User: The target is the AMMECR1 domain-containing protein from Plasmodium, possibly a single domain of it.

Target sequence: MYSSASTSVEKTVELVNDKKDVVTELIEKKDIICSWCFDILKHELKREKYDYIPAVLEALHQKGFKIPFFVKWMKLNDMNDLGSYDYDAYELKGCIGCLSEIDILELHYYTLQSSLYDTRFDPITLKDLPYLIVTITYLFNFEECNHIYDWVIGKHGIKINFTVNKKKYSSTFLPDVASQHNFDHQTTIRKLIRKANYRGEINDELLKIIQVERYEGVNCSLTYTDYEKMKRS

Starting nanobody, numbered sequentially: QVQLQESGGGLVQAGGSLRLSCKASGIIFSISYMTWYRQAPGKERELVALITPGGSTATVDSVKGRFTISRDNVQNTVYLEMNNLKPEDTAVYYCNAKDIRDFSQYWGQGTQVTVSS

This is the structural model for those sequences.
């Protein structure tokens, strides 16, 4: 039975309007989904058998829903701040994801990739576990920009692409990066050019050829403290 | 240079069992994230089961309780034990390896599983 999206506020997520309604469900189920990330990591570190998929993710997988996402792990600097959701209290331990639409069950792979195999950082250990916060950032509303600065700091992540001498360059910043570092538009673009490993002069001719895609994201976080509260058996 | 060789497919009656194997070479198997996928005619390839370097697994609901993934790091082989097979399990089954350190991904050639009613 199909019903119009305009007739009821109580309609099912899969009937109403694609990606936005799915993101709403992902936010509503964030504690369950983030808990799965902790379960995956904990059992891997302990080398214990674990075979479980949350019902919400199984349902989305069965429908063929795909969404870009990143998984980020941070570790608390000071034990006196246990349970805090203040990101300034933490240091980054890993952040891996994909800008392409992927099956939500790939969250399993990216959970381990981001925690144990982000080569920028030492692998997370069992001793780290009590001090962790996990964040899943779901990405949506990808749009080509009309010009290089056609995006909003604090709202949009951006991806740049350009080609010089037949070499292709690409890099991205997630939605909160520019605001967290207090970058303006110009600084953000210059940082992205260098992040893409372009070492030439940044001049007006280069800026004219840069293609910019903007996108939005939503963060869903859970501390290990709150994960443990959820697991009371 | 990387090779994933599936074996163990074939024709089986509904309710029967098969064991698929995937022998890997040219990768560091002990740190590889191994997945079985399947593709029925006219359908997209779908994930069936996965196993981590540490031995944890995830198995999709359509086969949970019937299929079991395992690995042997000495033999560099991942297995899929398939029990109580149904006609809807008919597909080409593919082994996939992801080198979790560098994002490299490798596919086997596939093995046909046919379940007759």
């Amino acid at each position: 039975m199909y019903s119009s999206a305009s007739t009821s506020v109580e309609k099912t997520v899969e009937l109403v309007n694609d990606k936005k309604d799915v993101v709403t469900e992902l936010i509503e189920k964030k504690d369950i989904i983030c808990s799965w990330c902790f379960d995956i990591l904990k059992h891997e570190l302990k080398r214990e058998k674990y075979d479980y998929i949350p019902a919400v993710l199984e349902a989305l997988h069965q429908k063929g829903f795909k969404i870009p996402f990143f998984v980020k792990w941070m570790k608390l600097n000071d034990m006196n701040d246990l349970g805090s959701y203040d990101y300034d209290a933490y240091e980054l331990k890993g952040c891996i994801g994909c800008l392409s639409e992927i099956d939500i069950l790939e969250l399993h792979y990216y959970t381990l990739q981001s925690s144990l195999y982000d080569t920028r950082f030492d692998p997370i250990t069992l001793k780290d576990l009590p001090y962790l916060i996990v964040t899943i950032t779901y990405l949506f509303n990808f749009e080509e920009c009309n010009h290089i600065y056609d995006w909003v700091i604090g709202k949009h992540g951006i991806k740049i692409n350009f080609t010089v001498n037949k070499k292709k360059y690409s890099s991205t910043f997630l939605p909160d990066v520019a605001s967290q570092h207090n970058f303006d538009h110009q600084t953000t673009i210059r940082k992205l050019i260098r992040k893409a490993n372009y070492r030439g002069e940044i001049n007006d001719e280069l800026l004219k050829i840069i293609q910019v895609e903007r996108y939005e994201g939503v963060n869903c976080s859970l501390t290990y403290t709150d994960y443990e509260k959820m697991k009371r058996s | 240079q990387v090779q994933l060789q599936e074996s163990g497919g074939g024709l089986v009656q509904a309710g029967g069992s098969l064991r698929l194997s995937c022998k890997a070479s040219g990768i560091i198997f002990s740190i590889s994230y191994m997945t079985w996928y399947r593709q029925a005619p006219g359908k997209e390839r779908e994930l069936v089961a996965l196993i981590t370097p540490g031995g944890s697994t995830a198995t999709v609901d359509s086969v949970k309780g019937r299929f079991t993934i395992s690995r042997d790091n000495v033999q560099n082989t991942v297995y899929l034990e398939m029990n109580n097979l149904k006609p809807e399990d008919t597909a080409v089954y593919y082994c996939n390896a992801k080198d979790i350190r560098d994002f490299s991904q490798y596919w086997g050639q596939g093995t046909q599983v046919t379940v007759s009613s």

Expert: All the structures and outcomes discussed here are computed predictions, and none has been measured in an experiment.

User: What does I100Y do in the nanobody's CDR3?

Expert: It is predicted to strengthen binding, so this candidate becomes the template. I100 lies against the target's Y109, L112, Q113 and Y117, with a backbone hydrogen bond to Q113. Tyrosine keeps that bond and the packing on Q113 and Y117, but leaves Y109 and L112. An aromatic ring may suit Y117, though the contacts alone do not explain the gain.

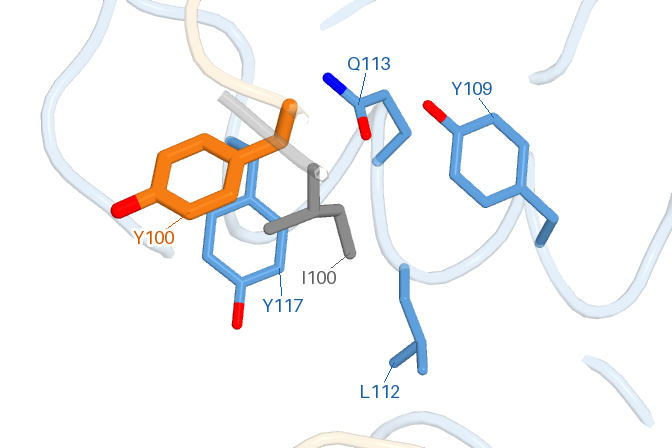
I100Y beside target Y109, L112, Q113 and Y117, with the old side chain gray, the new one orange and target residues blue. In every panel, a dashed line is a polar contact in that particular model; the text goes by what most predictions agree on, which may be fewer bonds.

User: What about S56Y in CDR2 together with Y100H?

Expert: Predicted binding is much weaker, with no reliable docking arrangement. In the template, S56 hydrogen-bonds to the backbone of target E48 and touches target Y50. Tyrosine may be too bulky there, while histidine offers target Q113 and Y117 a smaller, more polar ring. Either could be responsible.

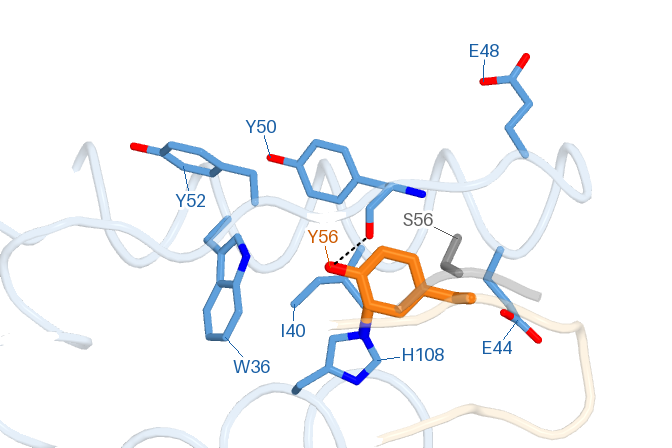
S56Y among target residues including E44, E48, Y50 and H108.

User: And G55L, also in CDR2?

Expert: Predicted binding is essentially unchanged, and the template keeps glycine. G55 only grazes the target's E44 and K49, and leucine merely brushes K49, so the added side chain seems to find little to grip.

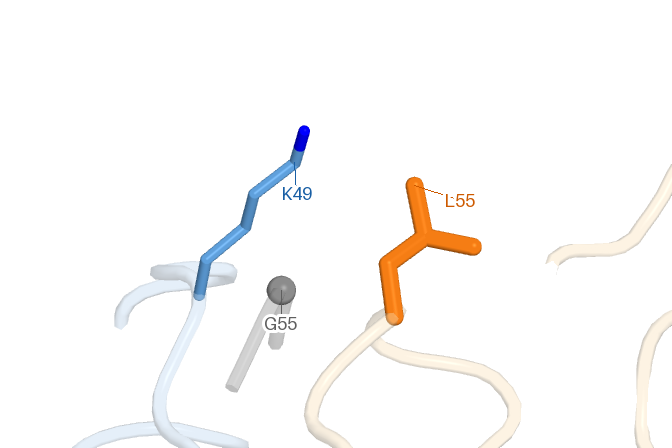
G55L next to target K49.

User: How does T52D in CDR2 fare with F103R in CDR3?

Expert: The pair is predicted to destabilize the complex severely, leaving its geometry uncertain. T52 hydrogen-bonds to target E44 and rests on L112, so aspartate would bring a negative charge up to a glutamate. F103 covers target I96 and Q113, where arginine would replace a nonpolar ring with a charge. Both are plausible causes.

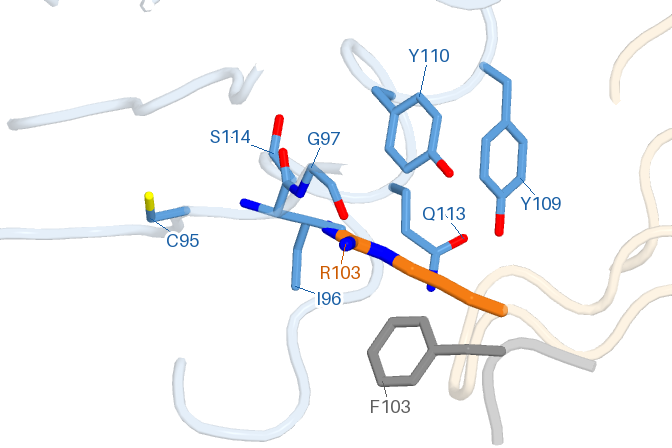
F103R near target I96, Y109 and Q113, with the variant overlaid on the template's pose.

User: What happens with P53A and A58V in CDR2?

Expert: They are predicted to weaken binding, so neither is kept. P53 makes a backbone hydrogen bond to target R47, which alanine loses. V58 retains alanine's contact with target I53 and adds H108. Elsewhere, binder K64 gains a salt bridge to target D51, but binder T57 loses its hydrogen bond to D51 and S56 leaves target Y50. Removing the rigid proline may loosen the loop, though valine could also shift it.

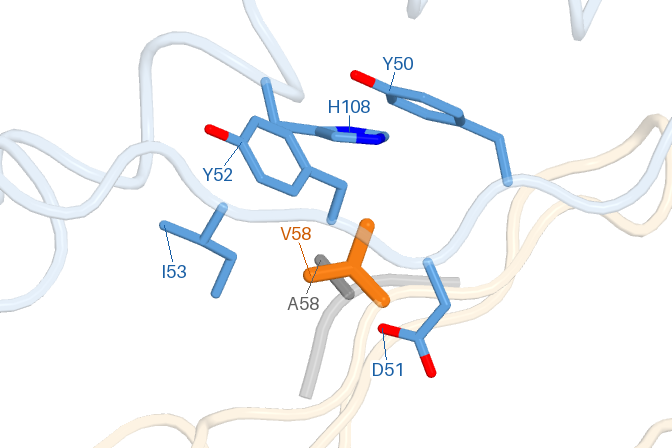
A58V near target Y50, D51, I53 and H108.

User: What about K98M alone, in CDR3?

Expert: Predicted binding is far weaker, and no dependable complex emerges. K98 forms a salt bridge with target E106 and lies along Y109. Methionine has a similar reach but no charge, which suggests that the salt bridge is an important anchor.

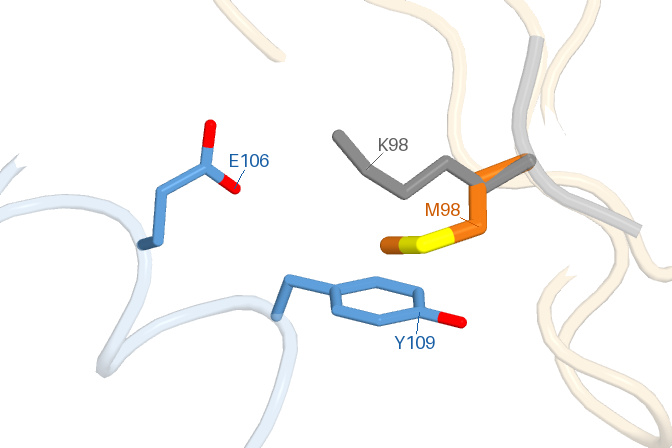
K98M by target E106 and Y109, with the variant superposed on the template's pose.

User: Suppose S56Y is paired with its neighbor T57R?

Expert: That is predicted to weaken binding sharply, and the nanobody's placement becomes uncertain. Besides S56's contacts with target E48 and Y50, this puts T57's at risk: it pairs backbone to backbone with target Y50 and both hydrogen-bonds to and packs against D51. Arginine might seem a good match for that aspartate, but one or both larger side chains may disturb the close strand pairing.

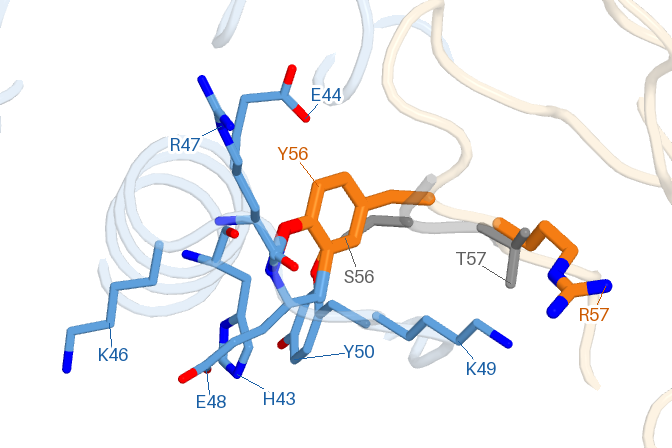
S56Y and T57R near target H43, E44, E48 and Y50.

User: What do G54I in CDR2 and K98G do?

Expert: They are predicted to destabilize the complex greatly, with no trustworthy binding mode. The backbone of G54 hydrogen-bonds to target E44, and branched isoleucine could strain that turn. Glycine at 98 removes the side chain that engages target E106 and Y109. Given the K98M result, losing the lysine may be enough, so G54I cannot be judged separately.

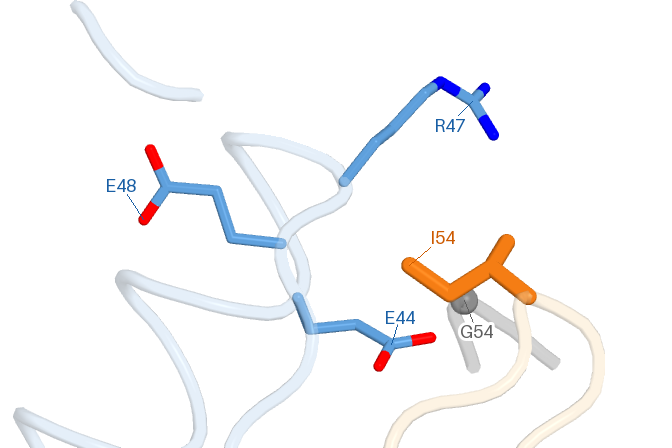
G54I beside target E44, R47 and E48.

User: How about Y33N in CDR1?

Expert: Predicted binding is much weaker. Y33 packs against target H108 and Y109, hydrogen-bonding to H108 and the backbone of Y109. Asparagine keeps only the packing on Y109. Binder L47, in the framework, picks up target H61 and L105, while S56 loses target Y50. A small polar amide is probably a poor cover for this aromatic stretch of helix.

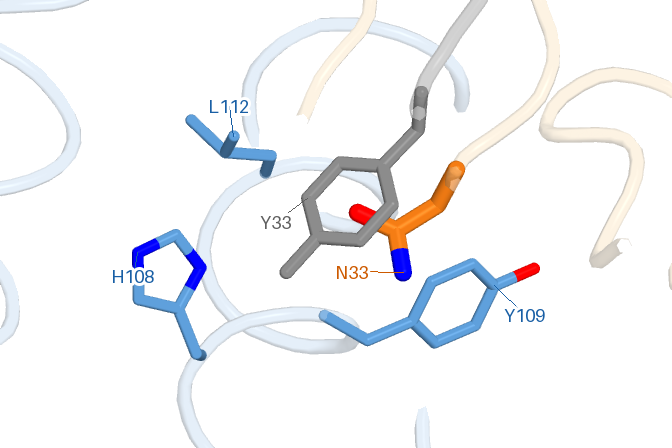
Y33N facing target H108, Y109 and L112.

User: And Y33W combined with A58H?

Expert: This candidate is predicted to weaken binding greatly and has no well-defined docked position. Tryptophan lacks the hydroxyl that Y33 offers and needs more room by target H108 and Y109. Histidine is likewise much larger than the alanine resting on target I53. Crowding at either site is a possible cause.

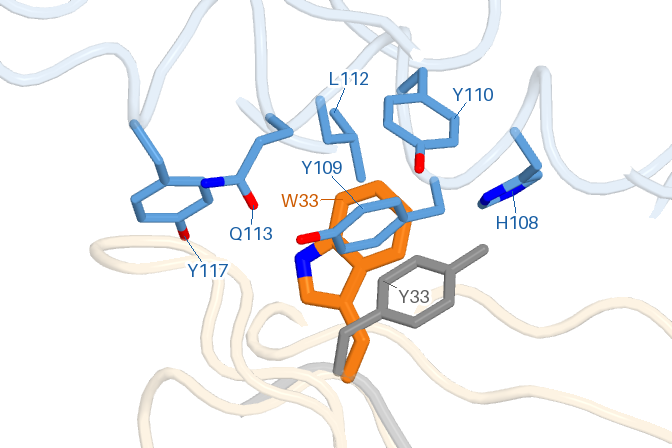
Y33W near target H108, Y109 and L112, with the variant placed on the template's pose.

User: What comes of Y33L with T52S?

Expert: Predicted binding is stronger, and both substitutions enter the template. L33 keeps only the packing on target Y109, as asparagine did, so tyrosine's hydrogen bonds appear dispensable here, and leucine's nonpolar surface may be what matters. S52 preserves the hydrogen bond to target E44 but leaves L112.

Around them, binder I31 reaches target Y117 and the backbone of binder D99 bonds to Y109. S56 trades target E48 and Y50 for a hydrogen bond to H108. The smaller side chains may let the loops settle differently, but neither can take sole credit.

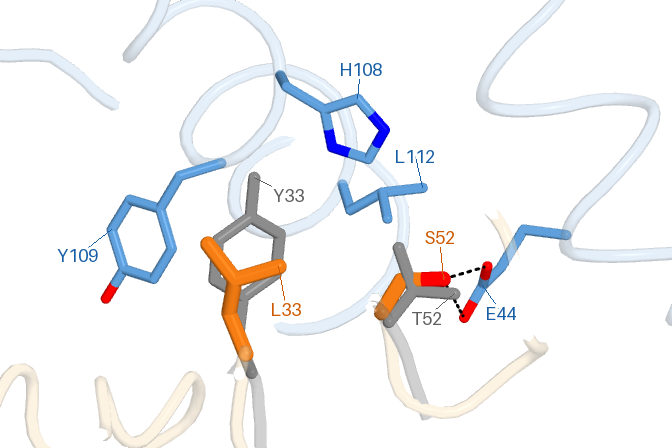
Y33L and T52S with target E44, H108, Y109 and L112.

User: On that template, what do S56Y and K98E do?

Expert: They are predicted to destabilize the complex heavily, and no convincing arrangement is found. Tyrosine replaces the serine now bonded to target H108. Glutamate at 98 would turn the salt bridge with target E106 into repulsion, which fits the other lysine replacements and could account for the result by itself.

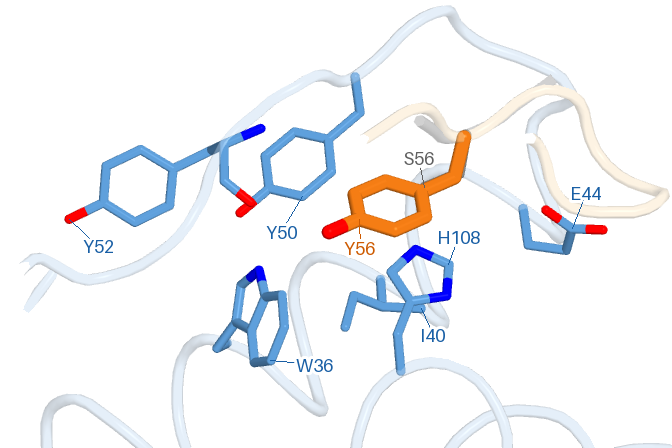
S56Y near target I40, E44, Y50 and H108, with the variant overlaid on the template's pose.

User: What about L33M with L50K in CDR2?

Expert: Predicted binding is far weaker, with the docking left unresolved. Binder L33 and L50 sit against target Y109 and H108, respectively. Methionine is a fairly mild change, whereas lysine would put a charge into a packed contact. That makes L50K the likelier cause, though this remains an inference.

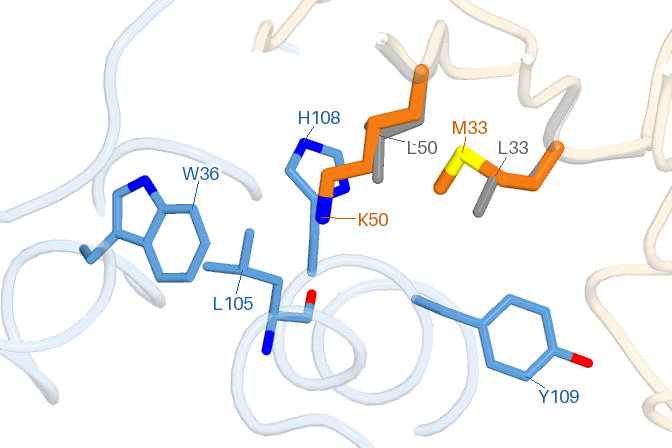
L33M and L50K by target W36, L105, H108 and Y109, with the variant set on the template's pose.

User: And L50Y by itself?

Expert: It is predicted to weaken binding substantially. The tyrosine retains leucine's packing on target H108 and adds a hydrogen bond to the backbone of L105, while binder L47 comes against target H61. These contacts do not explain the loss. Perhaps the site fits a compact aliphatic side chain more comfortably.

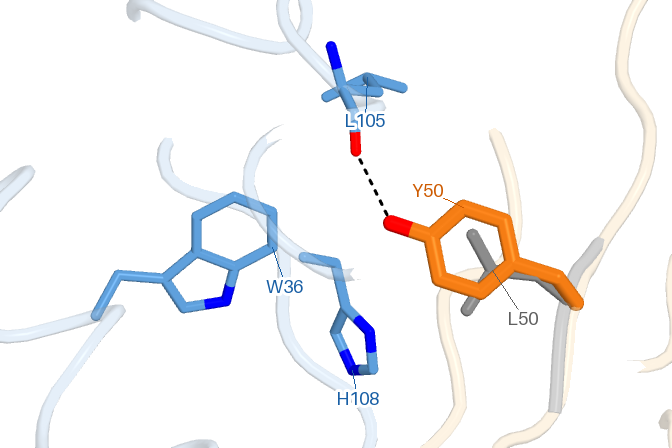
L50Y near target W36, L105 and H108.

User: How do S52G and Y100H fare together?

Expert: Predicted binding is much weaker, and the model cannot place the nanobody with confidence. Glycine removes the hydroxyl available to target E44. In this template Y100 spans target Y109, L112, Q113 and Y117, a broad patch that histidine may cover poorly. Both candidates containing Y100H do badly, but each carries another substitution.

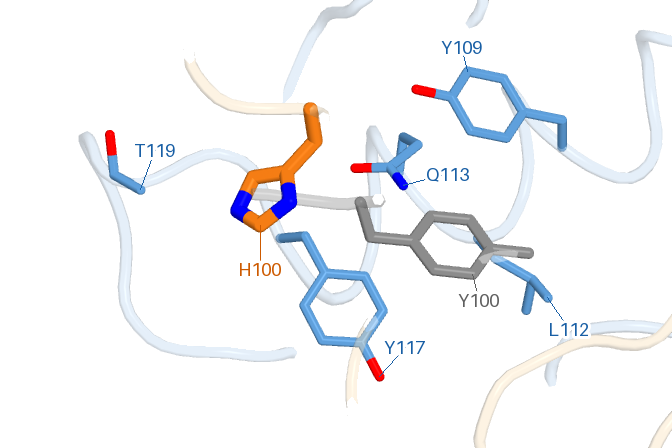
Y100H among target Y109, L112, Q113, Y117 and T119.

User: What about S56V with D99V in CDR3?

Expert: The pair is predicted to stabilize the complex and becomes the template. V56 gives up serine's hydrogen bond to target H108 and nestles against H43, E44 and Y50, possibly filling a space too tight for tyrosine. V99 keeps aspartate's backbone bond to target Y109 while shedding a negative charge.

Binder K64 also gains a salt bridge to target D51. Binder R101 touches T119 and takes over from Y100 in making a backbone bond to Q113. The two valines' contributions cannot be separated.

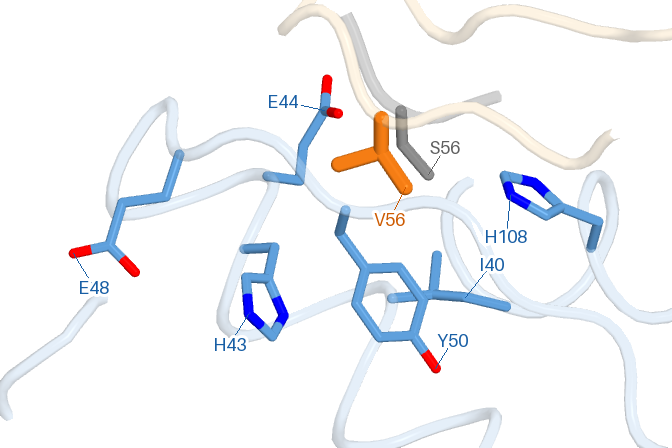
S56V near target H43, E44, Y50 and H108.

User: Which design is best overall?

Expert: The current template, carrying Y33L, T52S, S56V, D99V and I100Y. Its predicted binding is far stronger than the starting nanobody's, and its interface is modelled with confidence.

Final sequence: QVQLQESGGGLVQAGGSLRLSCKASGIIFSISLMTWYRQAPGKERELVALISPGGVTATVDSVKGRFTISRDNVQNTVYLEMNNLKPEDTAVYYCNAKVYRDFSQYWGQGTQVTVSS

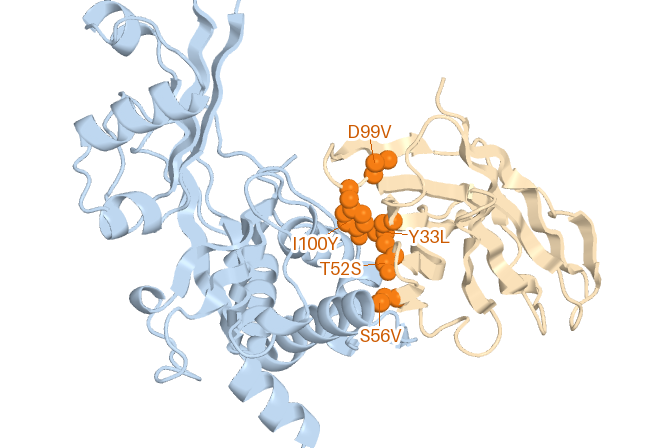
The whole final complex, with the target pale blue, the binder pale orange and side chains that differ from the start as orange spheres.

User: What does this target want from a binder?

Expert: The predictions favor nonpolar and aromatic cover along the target helix bearing H108, Y109, L112, Q113 and Y117. On the binder, that means leucines at 33 and 50, tyrosine at 100, and phenylalanine at 103 reaching target I96. A positive charge at 98, opposite target E106, is the best-supported polar anchor.

In CDR2, they favor compact residues: a small hydroxyl at 52 and glycine at 54 for target E44, valine at 56, and threonines at 57 and 59 along the strand at target Y50 and D51, which framework K64 also engages. Position 99 accepts valine, and leucine at 55 makes little difference.

The clearest things to avoid are losing K98's charge, asparagine at 33 and tyrosine at 50. Tyrosine at 56, histidine at 100, an acid at 52 and charges at 50 or 103 also look unfavorable, although that evidence comes only from paired substitutions.